# Minibinder variants against a Marinimicrobia cohesin domain-containing protein

The target is a cohesin domain-containing protein from a Marinimicrobia bacterium.

Target sequence: MKKIYAIFLIFVFLGCENDVTGLDDILDNPLDPNEVDYEVPAFVFYPAQFDVSLGASFQAEVYAMGAENLRGVNVVVEYDPNKLALENVNNGGLAAGTNPIFFTDTDTPGQVEIVAVYISSDSASVDGNIKIAELVFSTTSIGSSTLDFLQECEMLDPDDNLIEIKGFAQGVVNAQ

Starting binder: SKTYLVLAFLLEVDGKIYAHNALKVGNDVTIEIIDPDGNVEVEKHIMTDDEWEQFKNDMIDAGYELILYGRFR

The predicted pose of the binder on its target:
Amino acid sequence: MKKIYAIFLIFVFLGCENDVTGLDDILDNPLDPNEVDYEVPAFVFYPAQFDVSLGASFQAEVYAMGAENLRGVNVVVEYDPNKLALENVNNGGLAAGTNPIFFTDTDTPGQVEIVAVYISSDSASVDGNIKIAELVFSTTSIGSSTLDFLQECEMLDPDDNLIEIKGFAQGVVNAQ
Amino acid sequence: SKTYLVLAFLLEVDGKIYAHNALKVGNDVTIEIIDPDGNVEVEKHIMTDDEWEQFKNDMIDAGYELILYGRFR
Repeated sequence: MKKIYAIFLIFVFLGCENDVTGLDDILDNPLDPNEVDYEVPAFVFYPAQFDVSLGASFQAEVYAMGAENLRGVNVVVEYDPNKLALENVNNGGLAAGTNPIFFTDTDTPGQVEIVAVYISSDSASVDGNIKIAELVFSTTSIGSSTLDFLQECEMLDPDDNLIEIKGFAQGVVNAQ
Repeated sequence: SKTYLVLAFLLEVDGKIYAHNALKVGNDVTIEIIDPDGNVEVEKHIMTDDEWEQFKNDMIDAGYELILYGRFR
């Protein structure tokens, strides 16, 4: 019985995260523009601050910064549901291919849960600054609030062993 | 504190690819069923760990290739 290729195809666009060439400079990381030397790996938002008109939408990118041997993530983000409305959660590209393994749970206002898994025939894992997701919010009341990673976030290697997360950055949202 | 279990399967028939991606959080299971055109149907189930293992074996017995059997926490 011949087996027609059934392996998932991974579409890898050129320069996945590579544009941020400041990452080639071991002293600077464009995901940490204020040089707050996060120990890596860390979960961070990009940008770290959002100045947004009331009623406008914005996009917060979620990264695993400085990851090594990363195969999977469970991300839990908290936000103020009285100040922000979550409009969408987009796959950032860790979960790749035509049938990506990317799950979200947005049923609880003020919380977003994401499970994303890297699968590739060429490699068991990824290294570097890895975009996990894009969170699209709109502002619903004036004032300041934060985007926070909860402690139950996880990074896993190809053997399902926990990778120790060294840091969690906070996003700051100013609606005016 | 939550355990997340993940299963993913592919089946190719005459160049068409069918996929099932499943997430289990506690006993709550979400299955995404993806047809060759990329249309997604979502099913919600309740499964114990034994039923989850039986689901995995049933998919394999039906001819699907298991591409991921993963665990978070």

All structures here are predicted, and every effect on binding is computed from them rather than measured.

## Round 1: V6→N

Q: The starting binder is the first template. Its V6, in strand 1, grazes target I101 and V115. What does V6→N do?

A: It is predicted to be strongly deleterious, and the template keeps valine. The variant cannot be placed reliably on the target. A polar amide probably suits these hydrophobic neighbours poorly, and asparagine also favors strands less than valine does.

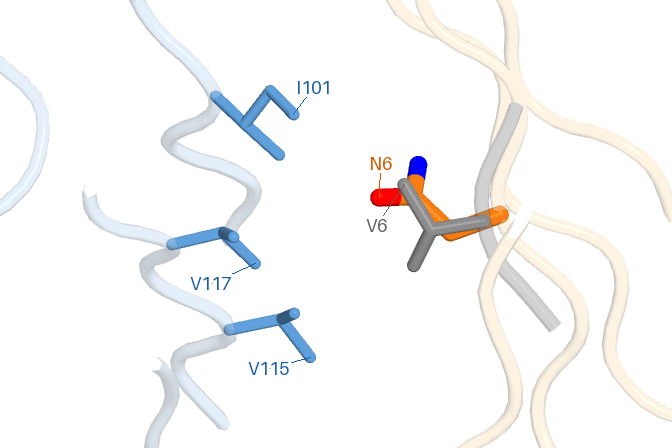
V6→N near target I101, V115 and V117, with the old side chain gray, the new one orange and target residues blue. Throughout, dashed lines are the polar contacts of just the one model drawn; the text counts only contacts that most of the models share.

## Round 2: Y69→N

Q: Binder Y69, in strand 5, makes only faint contact with target D160. How does Y69→N fare?

A: It scores above the template and replaces it. N69 is just as loosely associated with target D160, so the contacts do not explain the gain.

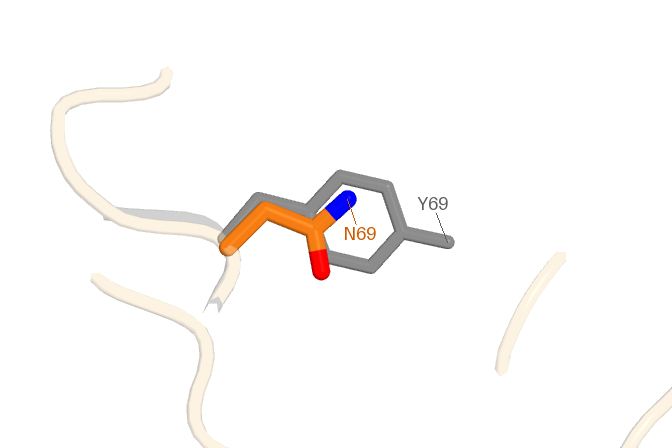
Y69→N, with no target residue close enough to be drawn.

## Round 3: N21→M

Q: In strand 2, binder N21 hydrogen-bonds to the backbone of target P100 and rests against target F103. What follows from N21→M?

A: The variant is far less likely to bind, by the model, so N21 stays. No dependable binding pose emerges. Methionine cannot donate a side-chain hydrogen bond, which suggests that the link to the target backbone matters.

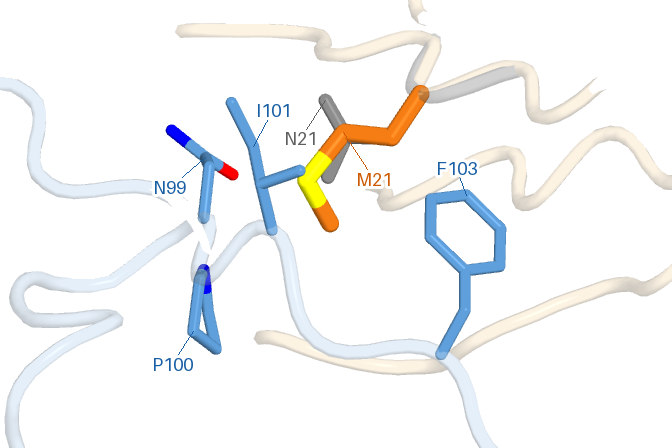
N21→M, laid onto the earlier design's pose, with target N99, P100, I101 and F103.

## Round 4: N21→E

Q: What if the same binder asparagine, with its contacts to target P100 and F103, undergoes N21→E?

A: The variant underperforms in silico and is set aside. E21 lies against target N99 and I101 without the bond to P100, while binder K2 switches its salt bridge from target E113 to D105. Glutamate is polar but lacks asparagine's hydrogen-bond donor, a likely reason for the drop.

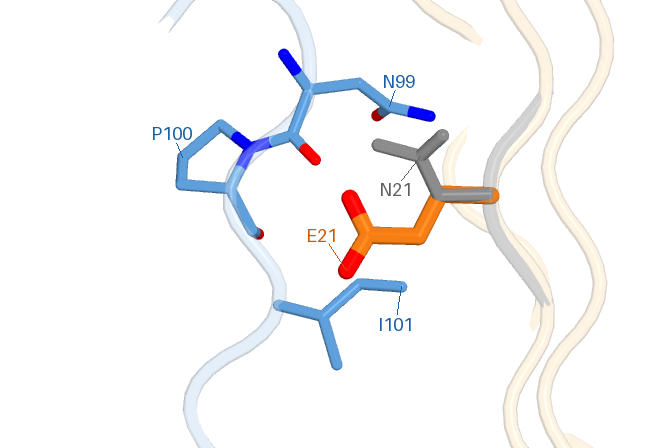
N21→E, with the old binder laid onto the new pose, beside target N99, P100 and I101.

## Round 5: I67→V

Q: Binder I67, in strand 5, brushes target I119. What is the effect of shortening it with I67→V?

A: The substitution is predicted to diminish binding, and isoleucine remains. V67 does settle against target I119, and binder K2 gains a salt bridge to target D105, but binder R71 loses its backbone hydrogen bond to target D160. The smaller side chain may shift how strand 5 sits.

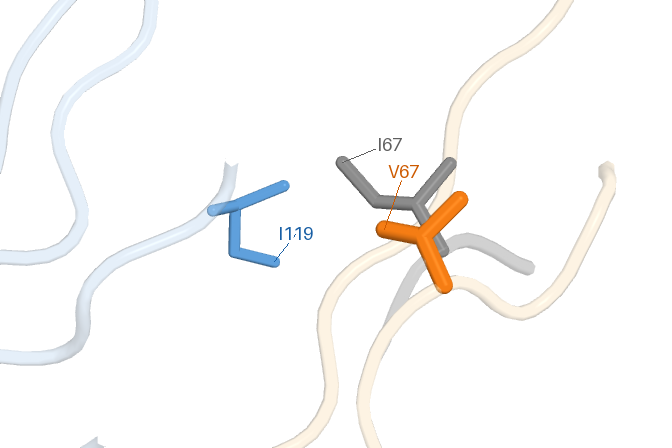
I67→V beside target I119.

## Round 6: I17→T

Q: Binder I17, in strand 2, lightly contacts target N99. How does I17→T compare?

A: It is predicted to be neutral, and the template is unchanged. T17 has no consistent contact with the target, and there was probably little interaction to lose.

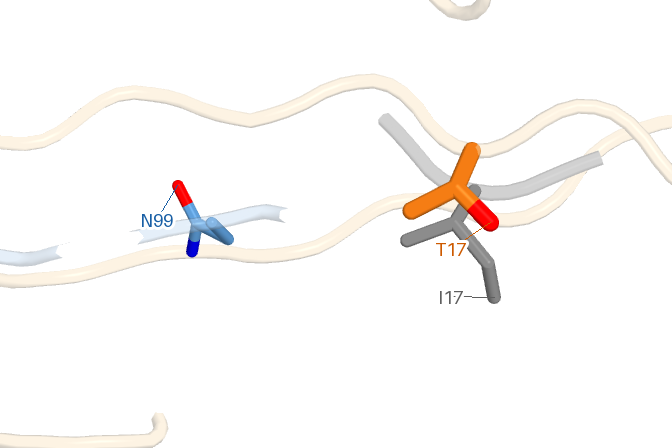
I17→T near target N99.

## Round 7: L68→G

Q: Binder L68, in strand 5, nestles against target I101, V117 and I119. What happens when L68→G removes its side chain?

A: The variant scores below the template, which retains leucine. G68 only skims target R71 and I119. Binder L23 also loses its packing against target V115, and binder R71 its backbone bond to target D160. Glycine likely leaves a hydrophobic patch uncovered and may loosen the strand.

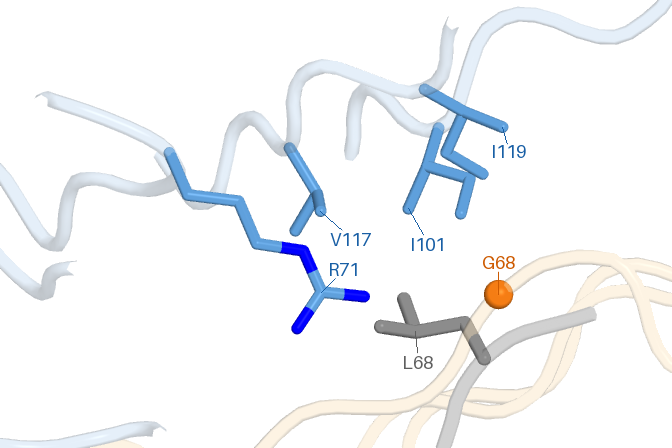
L68→G with target R71, I101, V117 and I119.

## Round 8: Y4→K

Q: Binder Y4, in strand 1, lies against target N74 and V115 and hydrogen-bonds to target E113. What comes of Y4→K?

A: It is predicted to boost binding greatly, and the new template carries Y4→K + Y69→N. K4 preserves the packing and forms a salt bridge with target E113, which binder K2 gives up. Binder V6 now presses against target I101, A8 moves from target I101 to N99, and the F9 backbone bonds to target N99, although binder A19 loses its packing there. Lysine plausibly fits because its hydrocarbon stem covers target V115 while its charged tip pairs with the glutamate.

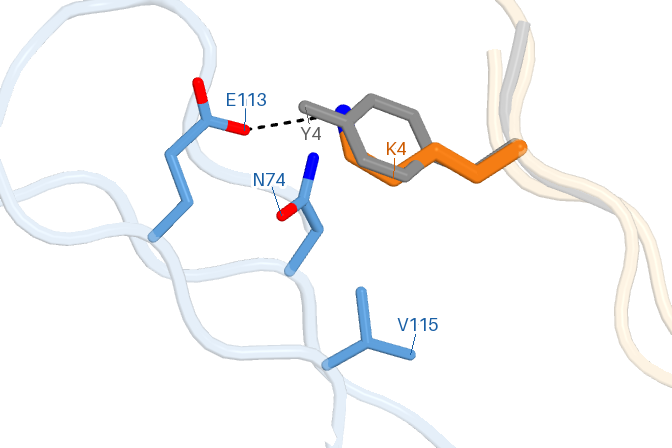
Y4→K with target N74, E113 and V115.

## Round 9: G70→H

Q: Binder G70, in strand 5, is in marginal contact with target D160. What does adding a side chain through G70→H do?

A: The variant is less likely to bind, by the model, and glycine stays. H70 meets target V117, L156 and D160 and hydrogen-bonds to D160. These added contacts do not account for the decline, though the ring may crowd the interface or bury polar atoms at a cost.

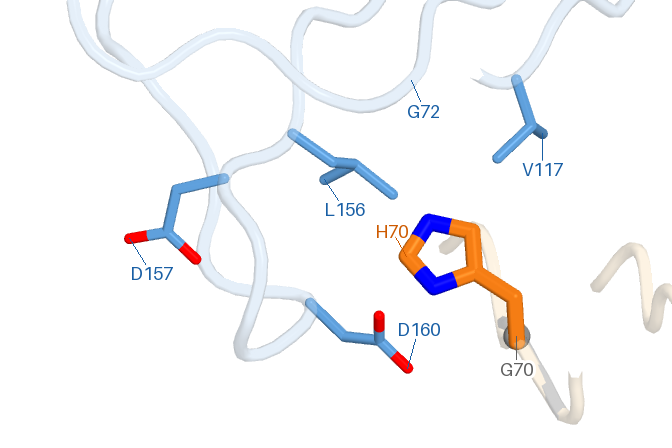
G70→H among target G72, V117, L156, D157 and D160.

## Round 10: I67→D

Q: In the current template, binder I67 leans on target N99 and I119. How does I67→D turn out?

A: It scores far below the template and is dropped. D67 makes only glancing contact with target R71, N99 and I119. Target N99 loses its bond to the binder F9 backbone and its packing with binder A8 and N21, although binder L10 moves against it. Together with the valine result, this suggests that the position needs a hydrophobic side chain of sufficient size.

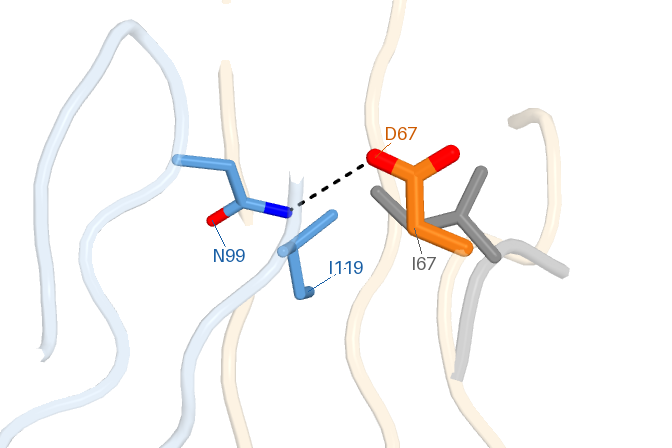
I67→D beside target N99 and I119.

## Round 11: A19→Q

Q: Binder A19, in strand 2, just reaches target T98 and N99. What is predicted for A19→Q?

A: It scores about level with the template and is not carried forward. Q19 hydrogen-bonds to both the side chain and the backbone of target N99, but binder F9 loses its own bond to that residue, and nearby packing rearranges. The gains and losses seem to cancel.

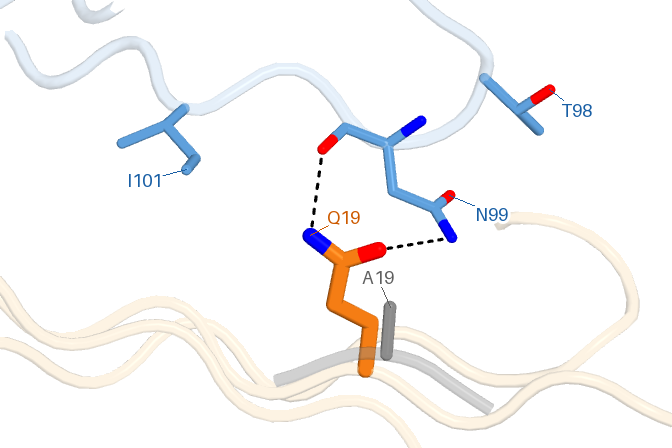
A19→Q with target T98, N99 and I101.

## Round 12: N69→D

Q: Binder N69 has only a tenuous contact with target D160. Does N69→D make a difference?

A: The substitution is predicted to be neutral, so N69 is retained. D69 remains at the fringe of target D160, while contacts around target N99 and I101 reshuffle. The two acidic side chains may be too loosely associated to repel each other much.

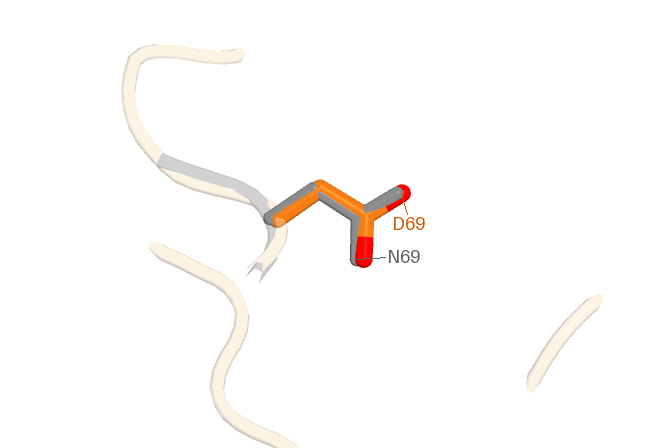
N69→D, with no target residue near enough to appear.

## Round 13: L10→M

Q: Binder L10, in strand 1, grazes target T98 and N99. Where does L10→M leave the design?

A: It is about as likely to bind as before, by the model, and the template keeps leucine. M10 only brushes target N99, against which binder I67 no longer packs. A swap between similar hydrophobic residues probably matters little at the interface rim.

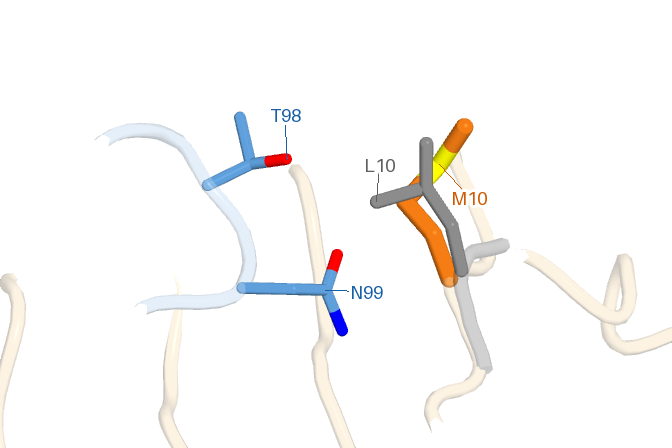
L10→M near target T98 and N99.

## Round 14: S1→D

Q: Binder S1, in the N-terminal loop, makes slight contact with target E152. What results from S1→D?

A: It is predicted to be deleterious, and serine stays. D1 finds no lasting partner on the target, and contacts around target N99 and I101 shift. Similar shifts accompany neutral substitutions, so repulsion from target E152 is a more plausible cause, though an uncertain one.

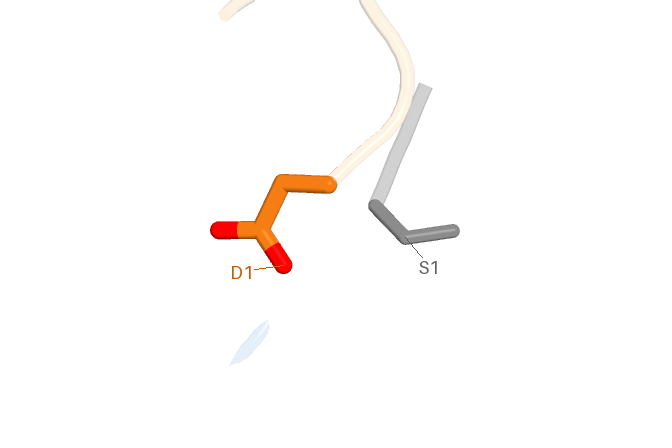
S1→D, with no target residue within drawing distance.

## Round 15: N21→L

Q: Binder N21 now hydrogen-bonds to target N99 and the P100 backbone, and sits against target N99, I101 and F103. How does the similarly sized residue in N21→L perform?

A: The variant underperforms in silico by a wide margin, so asparagine remains. L21 still contacts target I101 and F103 but makes neither hydrogen bond, and binder F9 loses its bond to target N99. Methionine, glutamate and leucine all lack the side-chain amide, which points to that group as the feature this site needs.

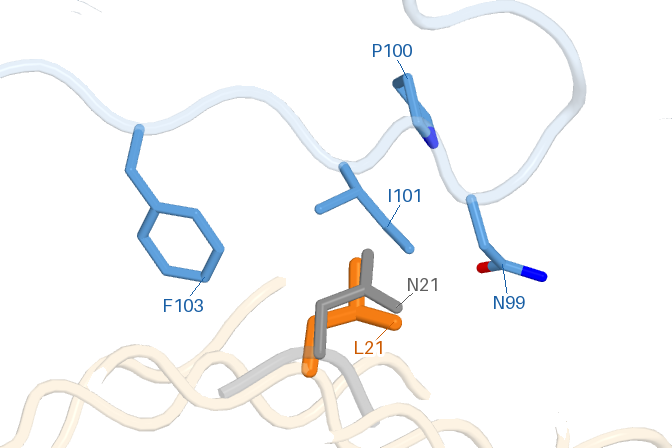
N21→L with target N99, P100, I101 and F103.

## The final template: Y4→K + Y69→N

The best design in the series carries Y4→K + Y69→N. It scores far above the starting binder, and its interface is predicted with confidence.

Final binder: SKTKLVLAFLLEVDGKIYAHNALKVGNDVTIEIIDPDGNVEVEKHIMTDDEWEQFKNDMIDAGYELILNGRFR

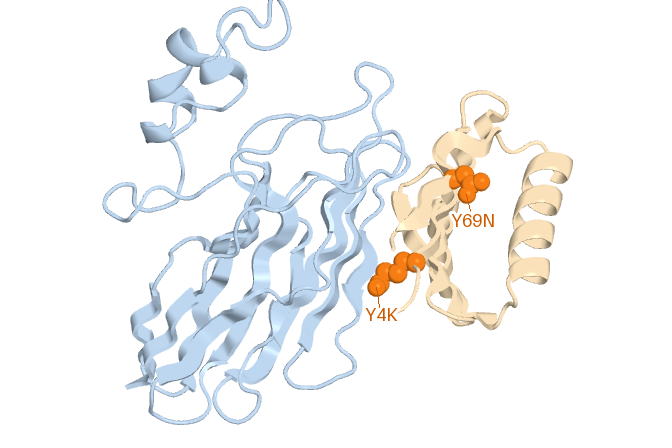
The final complex, with the target pale blue, the binder pale orange and the side chains from Y4→K + Y69→N as orange spheres.

## What this target wants from a binder

The predictions favor hydrophobic cover for target I101, F103, V115, V117 and I119. Binder V6, I67 and L68 supply part of it, and each smaller or more polar replacement tried there scores lower. Binder L23 and F72 extend this cover, while the backbones of binder R71 and R73 bond to target D160 and E154 respectively, though no substitution tests those positions.

Among the polar contacts, the predictions favor lysine at binder position 4, paired with target E113, and asparagine at position 21, bonded to the target loop at N99 and P100. At binder position 69, asparagine is preferred to tyrosine for no evident reason, and aspartate does about as well as asparagine. Positions 10, 17 and 19 tolerate the substitutions tried, without gain.

On the binder, the predictions argue against losing the amide at 21, placing asparagine at 6, shrinking 67 or 68, and putting aspartate at 1 or 67. They also favor glycine over histidine at 70, where extra contacts come with weaker predicted binding.